Student: What surface does this binder cover? The target is cytochrome c-552 from Deinococci, and I have both sequences.

Target: MRHKGWAYALAILGLGLSFAQTGQALYGQFCASCHQTNGQGLPKTFPPLAGHVQEILAQKDGRTYLMDVVLFGLQGAIQVKGQAYNGVMPAWGPQLKDDQIAAILNYLAQAFGNKPPKGFKPYTAAEVAKERAKKLTPDKVYALRKALKL

Starting binder: DSEIEKDIEKAYKLSELEKKAEKFFKIAEKLKKLRKKITKTGDKKLAREYTDLAMKRQRLITAIAELAEQLQ

Structure prediction before any mutation:
Amino acid sequence: MRHKGWAYALAILGLGLSFAQTGQALYGQFCASCHQTNGQGLPKTFPPLAGHVQEILAQKDGRTYLMDVVLFGLQGAIQVKGQAYNGVMPAWGPQLKDDQIAAILNYLAQAFGNKPPKGFKPYTAAEVAKERAKKLTPDKVYALRKALKL
Amino acid sequence: DSEIEKDIEKAYKLSELEKKAEKFFKIAEKLKKLRKKITKTGDKKLAREYTDLAMKRQRLITAIAELAEQLQ
């Protein structure tokens, strides 16, 4: 019995200690439980990222907003591709380093059929660090969302 | 003496790692069941519970990774 528990621990170690901390791997670890591996979310519960991230990034302040959602979370009623959502996206800033957040955001920009806008520059750890220092609340992030033309 | 103390500490860390791994898999099963119920019902309370458990699972992964590194 202790050997079976040790084997489970080794399996988790193999998954958790992979040094290939790509944006895709980080998405799978931190985001996919809600938004799903394919980015489709769950209808009326967890919004899709497929086809929506490109809509966000096309907006003037969308680059900053997307980073803020991951850093600080989001709550409040929103529309995503014509569907209403009124749940809570938790803040991931406390659990993820700046370079990890940048990697996730860069993955999202081109994953799930999303096309980054013309002139899109990759997120950097420095950019994330600067934004993290603002210490926004989820209701401030919601205000940013409502200002977008989505 | 010193070697025995290191062996005891290592055994402690392995036992803690095992406990956290068991908890991780139990939470993973709960998440699967909650996801099915949410898909069928759209229940917001279940979605909040799911989100809270997903966050707890991620904290467990971090703690497991830290323990594993200490055992290297």
């Amino acid at each position: 019995m202790r050997h079976k528990g040790w084997a489970y621990a080794l399996a988790i170690l193999g998954l958790g200690l992979s040094f290939a901390q790509t944006g895709q791997a980080l998405y799978g670890q931190f985001c996919a439980s809600c938004h799903q591996t394919n980015g489709q979310g769950l209808p009326k519960t967890f919004p899709p990222l497929a086809g929506h991230v490109q809509e966000i990034l096309a907006q003037k302040d969308g680059r900053t907003y997307l980073m803020d959602v991951v850093l600080f979370g989001l709550q409040g009623a929103i529309q995503v591709k014509g569907q209403a959502y009124n749940g809570v996206m938790p803040a991931w800033g406390p659990q993820l380093k700046d370079d990890q957040i940048a990697a996730i955001l860069n993955y999202l920009a081109q994953a799930f059929g999303n096309k980054p806008p013309k002139g899109f520059k990759p997120y950097t750890a420095a950019e994330v660090a600067k934004e993290r220092a603002k210490k926004l609340t989820p209701d401030k992030v919601y205000a940013l969302r409502k200002a977008l033309k989505l | 003496d010193s070697e025995i103390e290191k062996d005891i500490e290592k055994a402690y860390k392995l036992s803690e790692l095992e406990k956290k791994a068991e908890k991780f898999f139990k939470i993973a099963e709960k998440l699967k069941k909650l996801r099915k119920k949410i898909t069928k019902t759209g229940d917001k309370k279940l979605a909040r519970e799911y989100t809270d458990l997903a966050m707890k699972r991620q904290r467990l992964i971090t703690a497991i990774a830290e323990l594993a590194e200490q055992l290297q």

Tutor: The two-helix minibinder covers the target's greasy N-terminal helix, from Gly5 to Leu13, a helical patch around Gln29 and Ser33, and loops carrying Leu42, Thr45, Phe46, Pro90 and Trp92. All the structures and outcomes here are computed, not measured.

Student: In the first helix, binder Leu14 rests on target Trp6. Is p.Leu14Phe likely to reinforce the interaction?

Tutor: No, it is likely left about as is, so we keep the starting design as the parent sequence. Phenylalanine rests on the same tryptophan and finds no further partner, so the ring apparently adds little.

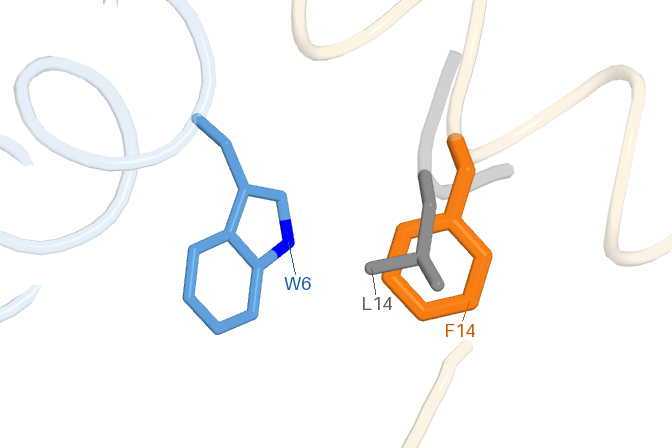
Binder p.Leu14Phe near target Trp6, with the old side chain gray, the new one orange and target residues blue. These views use one predicted model apiece and draw its polar contacts as dashes; the text follows the consensus of the predictions, so the two can differ.

Student: In the second helix, Thr51 touches target Pro90. Is p.Thr51Val likely to make the binder stickier?

Tutor: Yes, likely stickier, and this mutant becomes the parent sequence. Valine keeps Pro90 and adds target Phe46, although binder Gln58 loses a hydrogen bond to the backbone of target Gln29. Trading a hydroxyl for a methyl preserves the shape and probably suits these nonpolar neighbours.

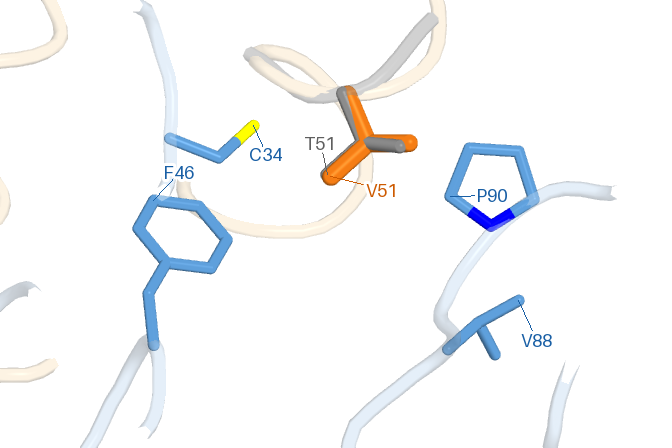
Binder p.Thr51Val among target Cys34, Phe46, Val88 and Pro90.

Student: So Val51 sits against target Phe46 and Pro90. Should p.Val51Ala be considered a gain-of-binding variant?

Tutor: No, it is predicted to lose a great deal of binding, and valine stays. The mutant cannot be placed reliably on the target. Alanine is presumably too short to fill the space, so the position seems to need bulk as well as nonpolar character.

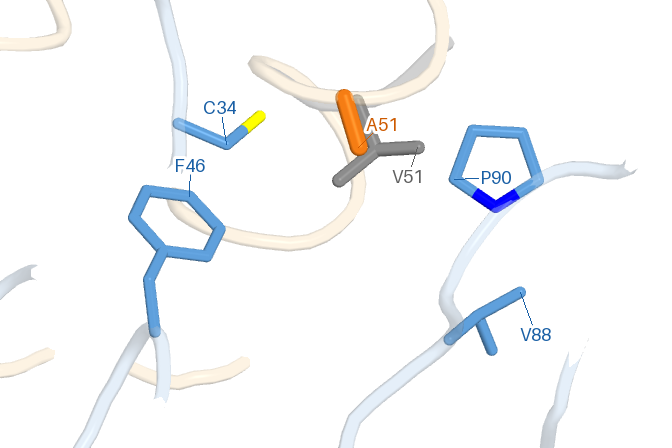
Binder p.Val51Ala with target Phe46 and Pro90 nearby.

Student: Binder Phe25 currently leans on target Trp6, and Ala47 just grazes target Thr45 and Phe46. Is p.Phe25Tyr/p.Ala47Phe worth it?

Tutor: Probably not; binding is predicted to fall sharply, and we drop both. No dependable arrangement emerges. The hydroxyl might be unwelcome beside the greasy helix, or the new ring might crowd the loop, but the pair cannot tell us which.

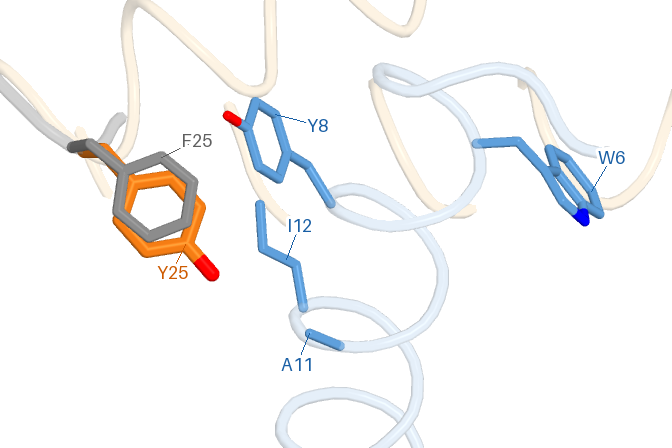
Binder p.Phe25Tyr beside target Trp6, Tyr8, Ala11 and Ile12.

Student: Binder Met55 lies against target Pro90 and Trp92. Would p.Met55Leu be likely to reinforce the interaction?

Tutor: No, likely undermined, so methionine stays. The mutant's placement is too uncertain to read contacts from. Both side chains are hydrophobic, which points to shape: leucine's fork may fit poorly between those rings.

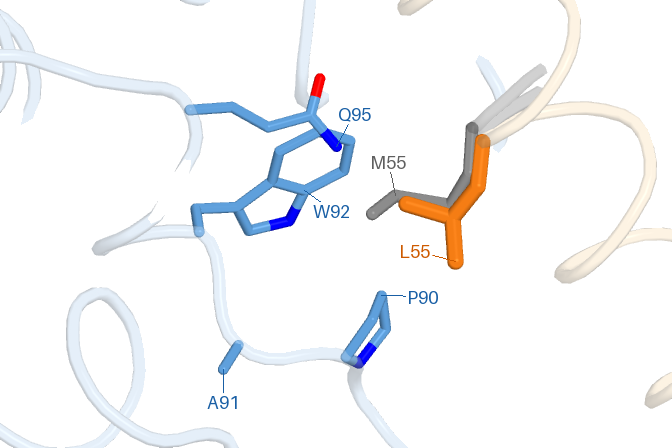
Binder p.Met55Leu near target Pro90, Trp92 and Gln95.

Student: In this parent sequence, Leu14 has no consistent partner, while Ile38 touches target Thr45. Is the binder likely to be stickier with p.Leu14Tyr/p.Ile38Tyr?

Tutor: No, likely far less sticky, and neither is kept. There is no trustworthy model of the complex. Position 14 tolerates a phenylalanine ring, so I suspect crowding at position 38, though that substitution is not isolated here.

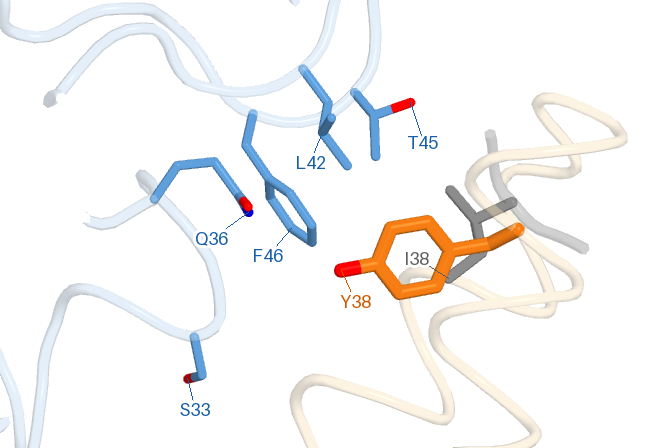
Binder p.Ile38Tyr near target Leu42, Thr45 and Phe46.

Student: What about changing only Ile38, the neighbour of target Thr45? Does p.Ile38Arg count as a gain-of-binding variant?

Tutor: No, a large loss is predicted, and isoleucine remains. This mutant also lacks a convincing position on the target. A long, charged side chain is probably a poor replacement for compact hydrocarbon against that loop.

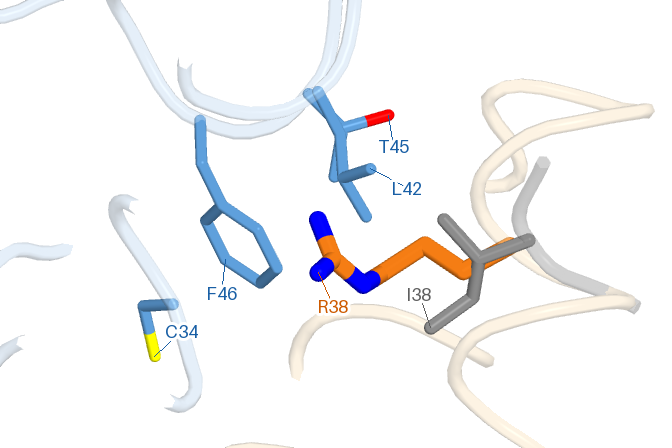
Binder p.Ile38Arg, laid onto the parent sequence's pose, near target Leu42, Thr45 and Phe46.

Student: Binder Ala11 makes no lasting contact. Tyr50 touches target Ser33, Cys34 and Phe46, and hydrogen bonds to the Ser33 backbone. I'm thinking about p.Ala11Glu/p.Tyr50Phe. Worth it?

Tutor: Probably, yes. A gain in binding is predicted, and both enter the parent sequence. Phe50 keeps the same neighbours without the hydrogen bond, binder Ala47 now meets target Phe46, and Glu11 has no regular partner. The hydroxyl looks dispensable, and a plain ring may settle in better, but the credit belongs to the pair.

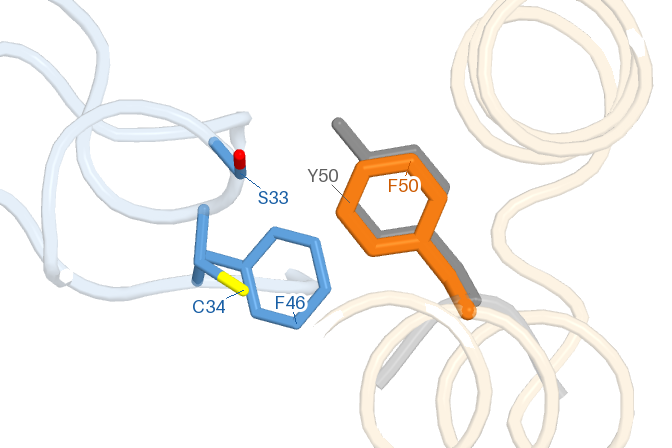
Binder p.Tyr50Phe against target Ser33, Cys34 and Phe46.

Student: Binder Arg35 now only brushes target Ser33, Gln36 and Leu42. Is the interaction likely to be reinforced by p.Arg35Phe?

Tutor: Yes, likely reinforced, and we carry it forward. Phenylalanine settles onto Gln36 and Leu42. A flat, nonpolar ring probably covers the leucine and the glutamine's carbon chain better than a mobile arginine does.

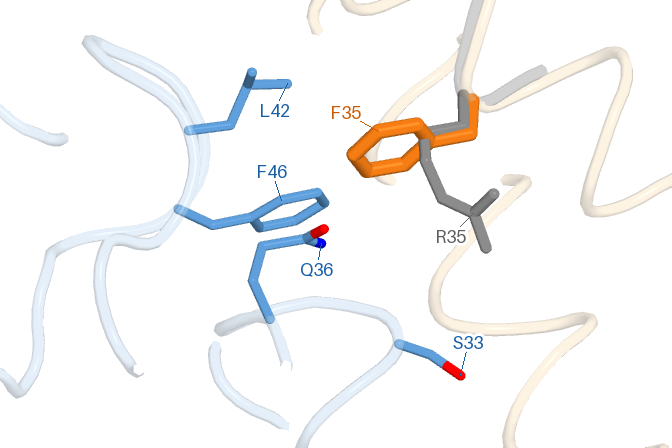
Binder p.Arg35Phe near target Ser33, Gln36, Leu42 and Phe46.

Student: Back to binder Ile38, still against target Thr45. Is p.Ile38Ala likely to make it stickier?

Tutor: No, likely much less sticky, so the parent sequence stands. No reliable complex is predicted. With larger and smaller replacements both faring badly, isoleucine's size and shape seem to matter, whether for meeting the loop or for bracing the binder's own helices.

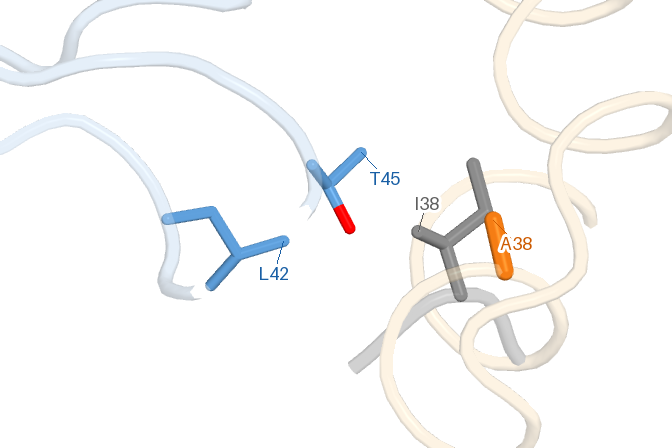
Binder p.Ile38Ala beside target Leu42 and Thr45.

Student: Binder Met55 contacts target Pro90 and Trp92, and Arg57 hydrogen bonds to target Ser33. Should we consider p.Met55His/p.Arg57Ser a gain-of-binding variant?

Tutor: No, it is expected to lose binding heavily, and both are discarded. Where it would sit is unclear. Histidine brings polarity to a hydrophobic patch, and serine is probably too short to reach Ser33; either could be responsible.

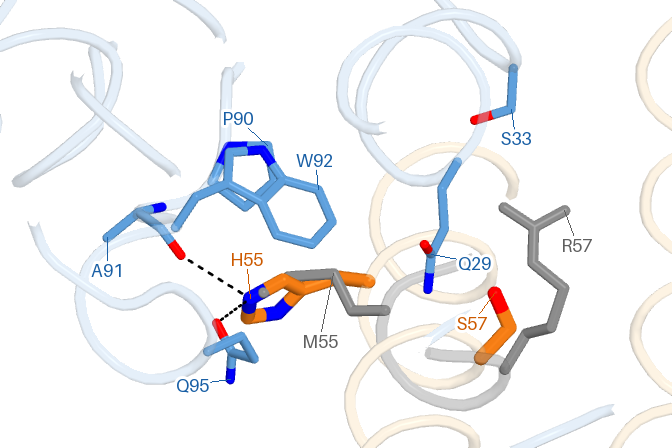
Binder p.Met55His/p.Arg57Ser near target Gln29, Ser33, Pro90 and Trp92.

Student: Binder Ser15 has no regular partner, Ala21 touches target Tyr8, Phe35 covers target Gln36 and Leu42, and Ile61 skims target Ile12 and Gln29. Is p.Ser15Gln/p.Ala21Ile/p.Phe35Thr/p.Ile61His worth it?

Tutor: Probably not; predicted binding drops steeply, and none is retained. The binder shifts. Gln15 and Ile21 have no stable contacts, and Thr35 keeps only Leu42. His61 meets target Leu15 and hydrogen bonds to Gln29, but binder Leu17, Glu18 and Phe24 let go of target Ala9, Gly5 and Ile12. That loosened hold on the N-terminal helix may explain the drop, though no single substitution can be blamed.

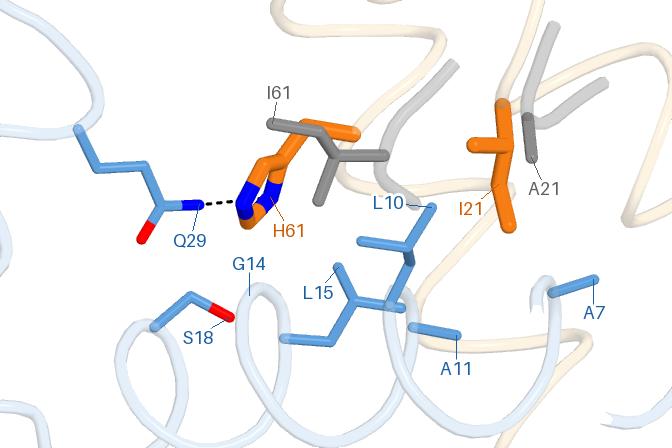
Binder p.Ala21Ile and p.Ile61His near target Ala11, Leu15 and Gln29.

Student: Binder Glu18 touches target Gly5 and forms a salt bridge with target Arg2. Ala54 has no steady partner, Met55 lies on target Pro90 and Trp92, and Ile61 hardly reaches target Ile12 and Gln29. Is p.Glu18Asp/p.Ala54Val/p.Met55Val/p.Ile61Tyr likely to reinforce the interaction?

Tutor: Yes, likely reinforced, and all join the parent sequence. Asp18 gives up the salt bridge for hydrogen bonds to target His3 and the Gly5 backbone. Val54 reaches target Ser33 and Trp92, Val55 keeps methionine's partners, and Tyr61 spreads across target Ile12, Leu13, Gly16 and Gln29. Binder Arg57 also bonds to the Gln29 backbone, while Leu14 slips off target Trp6. Filling underused space at 54 and 61 plausibly helps, but the contributions cannot be separated. Valine branches closer to the backbone than leucine, which may be why it is tolerated at 55 in this company.

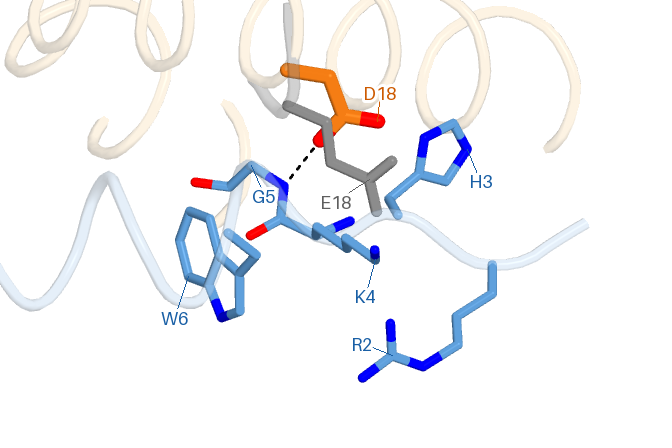
Binder p.Glu18Asp beside target Arg2, His3, Lys4 and Gly5.

Student: Binder Phe24 rests on target Ile12. Is p.Phe24Tyr likely to make the binder stickier?

Tutor: Yes, likely stickier, and it is adopted. The ring stays on Ile12 while the hydroxyl hydrogen bonds to target Gln29. Binder Gln58 also bonds to Gln29, and Leu14 regains target Trp6. The hydroxyl probably pays because it finds a polar partner without disturbing the packing.

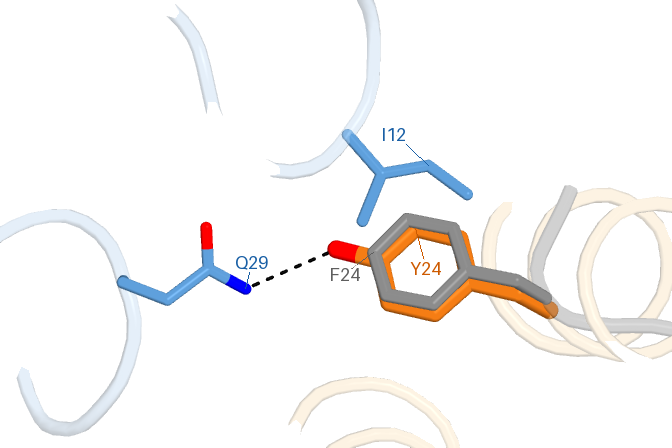
Binder p.Phe24Tyr with target Ile12 and Gln29.

Student: Binder Arg48 leans against target Val88. Is p.Arg48Leu a gain-of-binding variant?

Tutor: No, the prediction is roughly neutral, so arginine stays. Leucine touches the same valine. Arginine's carbon chain presumably already supplies the nonpolar contact available there.

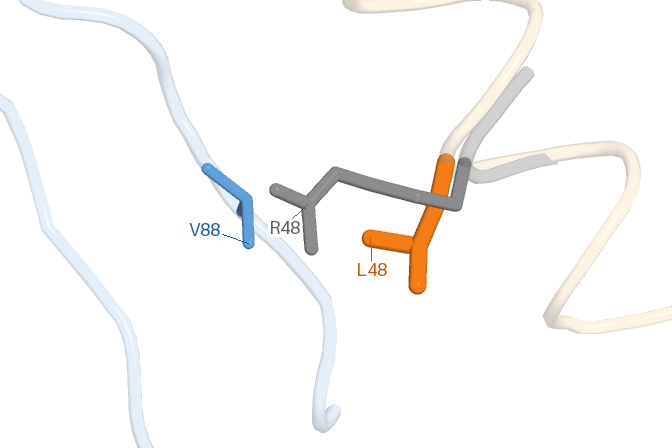
Binder p.Arg48Leu beside target Val88.

Student: Binder Ala21 touches target Tyr8, and Ala68 touches target Trp6. Would p.Ala21Val/p.Ala68Val be worth it?

Tutor: Not for binding; little change is expected, and the alanines remain. Val21 adds target Ala9 and Ile12, Val68 adds target Leu13 and Leu17, and binder Glu11 meets target His3. The contacts don't explain why this extra packing brings no predicted gain.

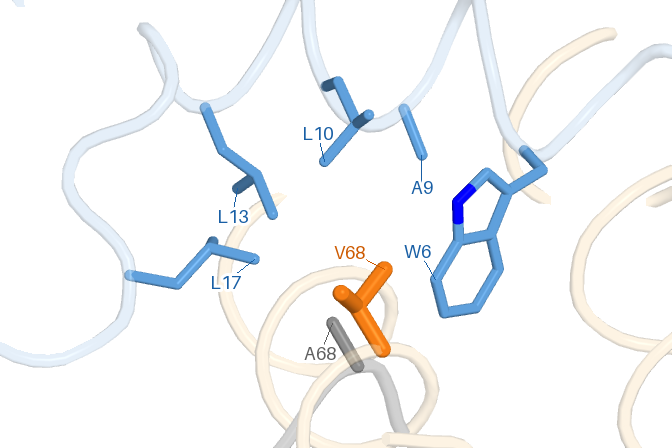
Binder p.Ala68Val near target Trp6, Leu13 and Leu17.

Student: Binder Ala65 sits against target Leu13. Is p.Ala65Leu likely to reinforce the interaction?

Tutor: No, likely left much as is, and we keep alanine. Leucine only skims target Leu13 and Gly16, while binder Leu17, Tyr61 and Ile64 lose touch with target Gly5, Leu13 and Ala9, respectively. The larger side chain may nudge the helix away, offsetting anything it adds.

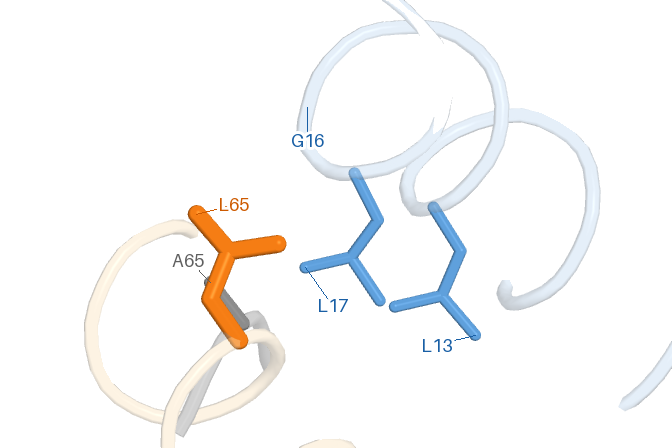
Binder p.Ala65Leu near target Leu13, Gly16 and Leu17.

Student: Which design comes out best overall?

Tutor: The parent sequence reached with p.Phe24Tyr. It carries p.Ala11Glu/p.Glu18Asp/p.Phe24Tyr/p.Arg35Phe/p.Tyr50Phe/p.Thr51Val/p.Ala54Val/p.Met55Val/p.Ile61Tyr and is predicted to bind far better than the start, with a confidently modelled interface.

Final binder: DSEIEKDIEKEYKLSELDKKAEKYFKIAEKLKKLFKKITKTGDKKLAREFVDLVVKRQRLYTAIAELAEQLQ

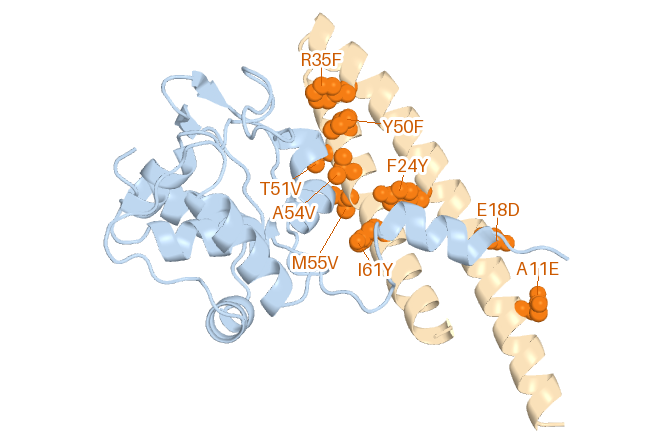
The whole final complex, with the target pale blue, the binder pale orange and side chains that differ from the start as orange spheres.

Student: What does this target want from a binder?

Tutor: The predictions favor closely fitted hydrophobic side chains over the target's loops and neighbouring helix. That means binder Phe35 on Gln36 and Leu42, Phe50 on Ser33, Cys34 and Phe46, and valines at 51, 54 and 55 across Phe46, Pro90 and Trp92. The clearest evidence is for Phe35 and Val51, each introduced alone. Ile38 is also worth keeping, although it shows no steady target contact in the final model.

Along the target's N-terminal helix, they favor the rings of binder Tyr24, Phe25 and Tyr61 around Ile12. Polar groups suit places where a partner awaits: binder Glu11 and Asp18 at target His3, and Tyr24, Arg57 and Gln58 around target Gln29 and Ser33.

They argue against shrinking Val51, replacing Ile38 with alanine or arginine, or putting leucine at 55, and, less certainly, against tyrosine at 38 or histidine at 55. The extra hydrophobic contact or bulk tried at binder positions 14, 21, 48, 65 and 68 brings no predicted benefit.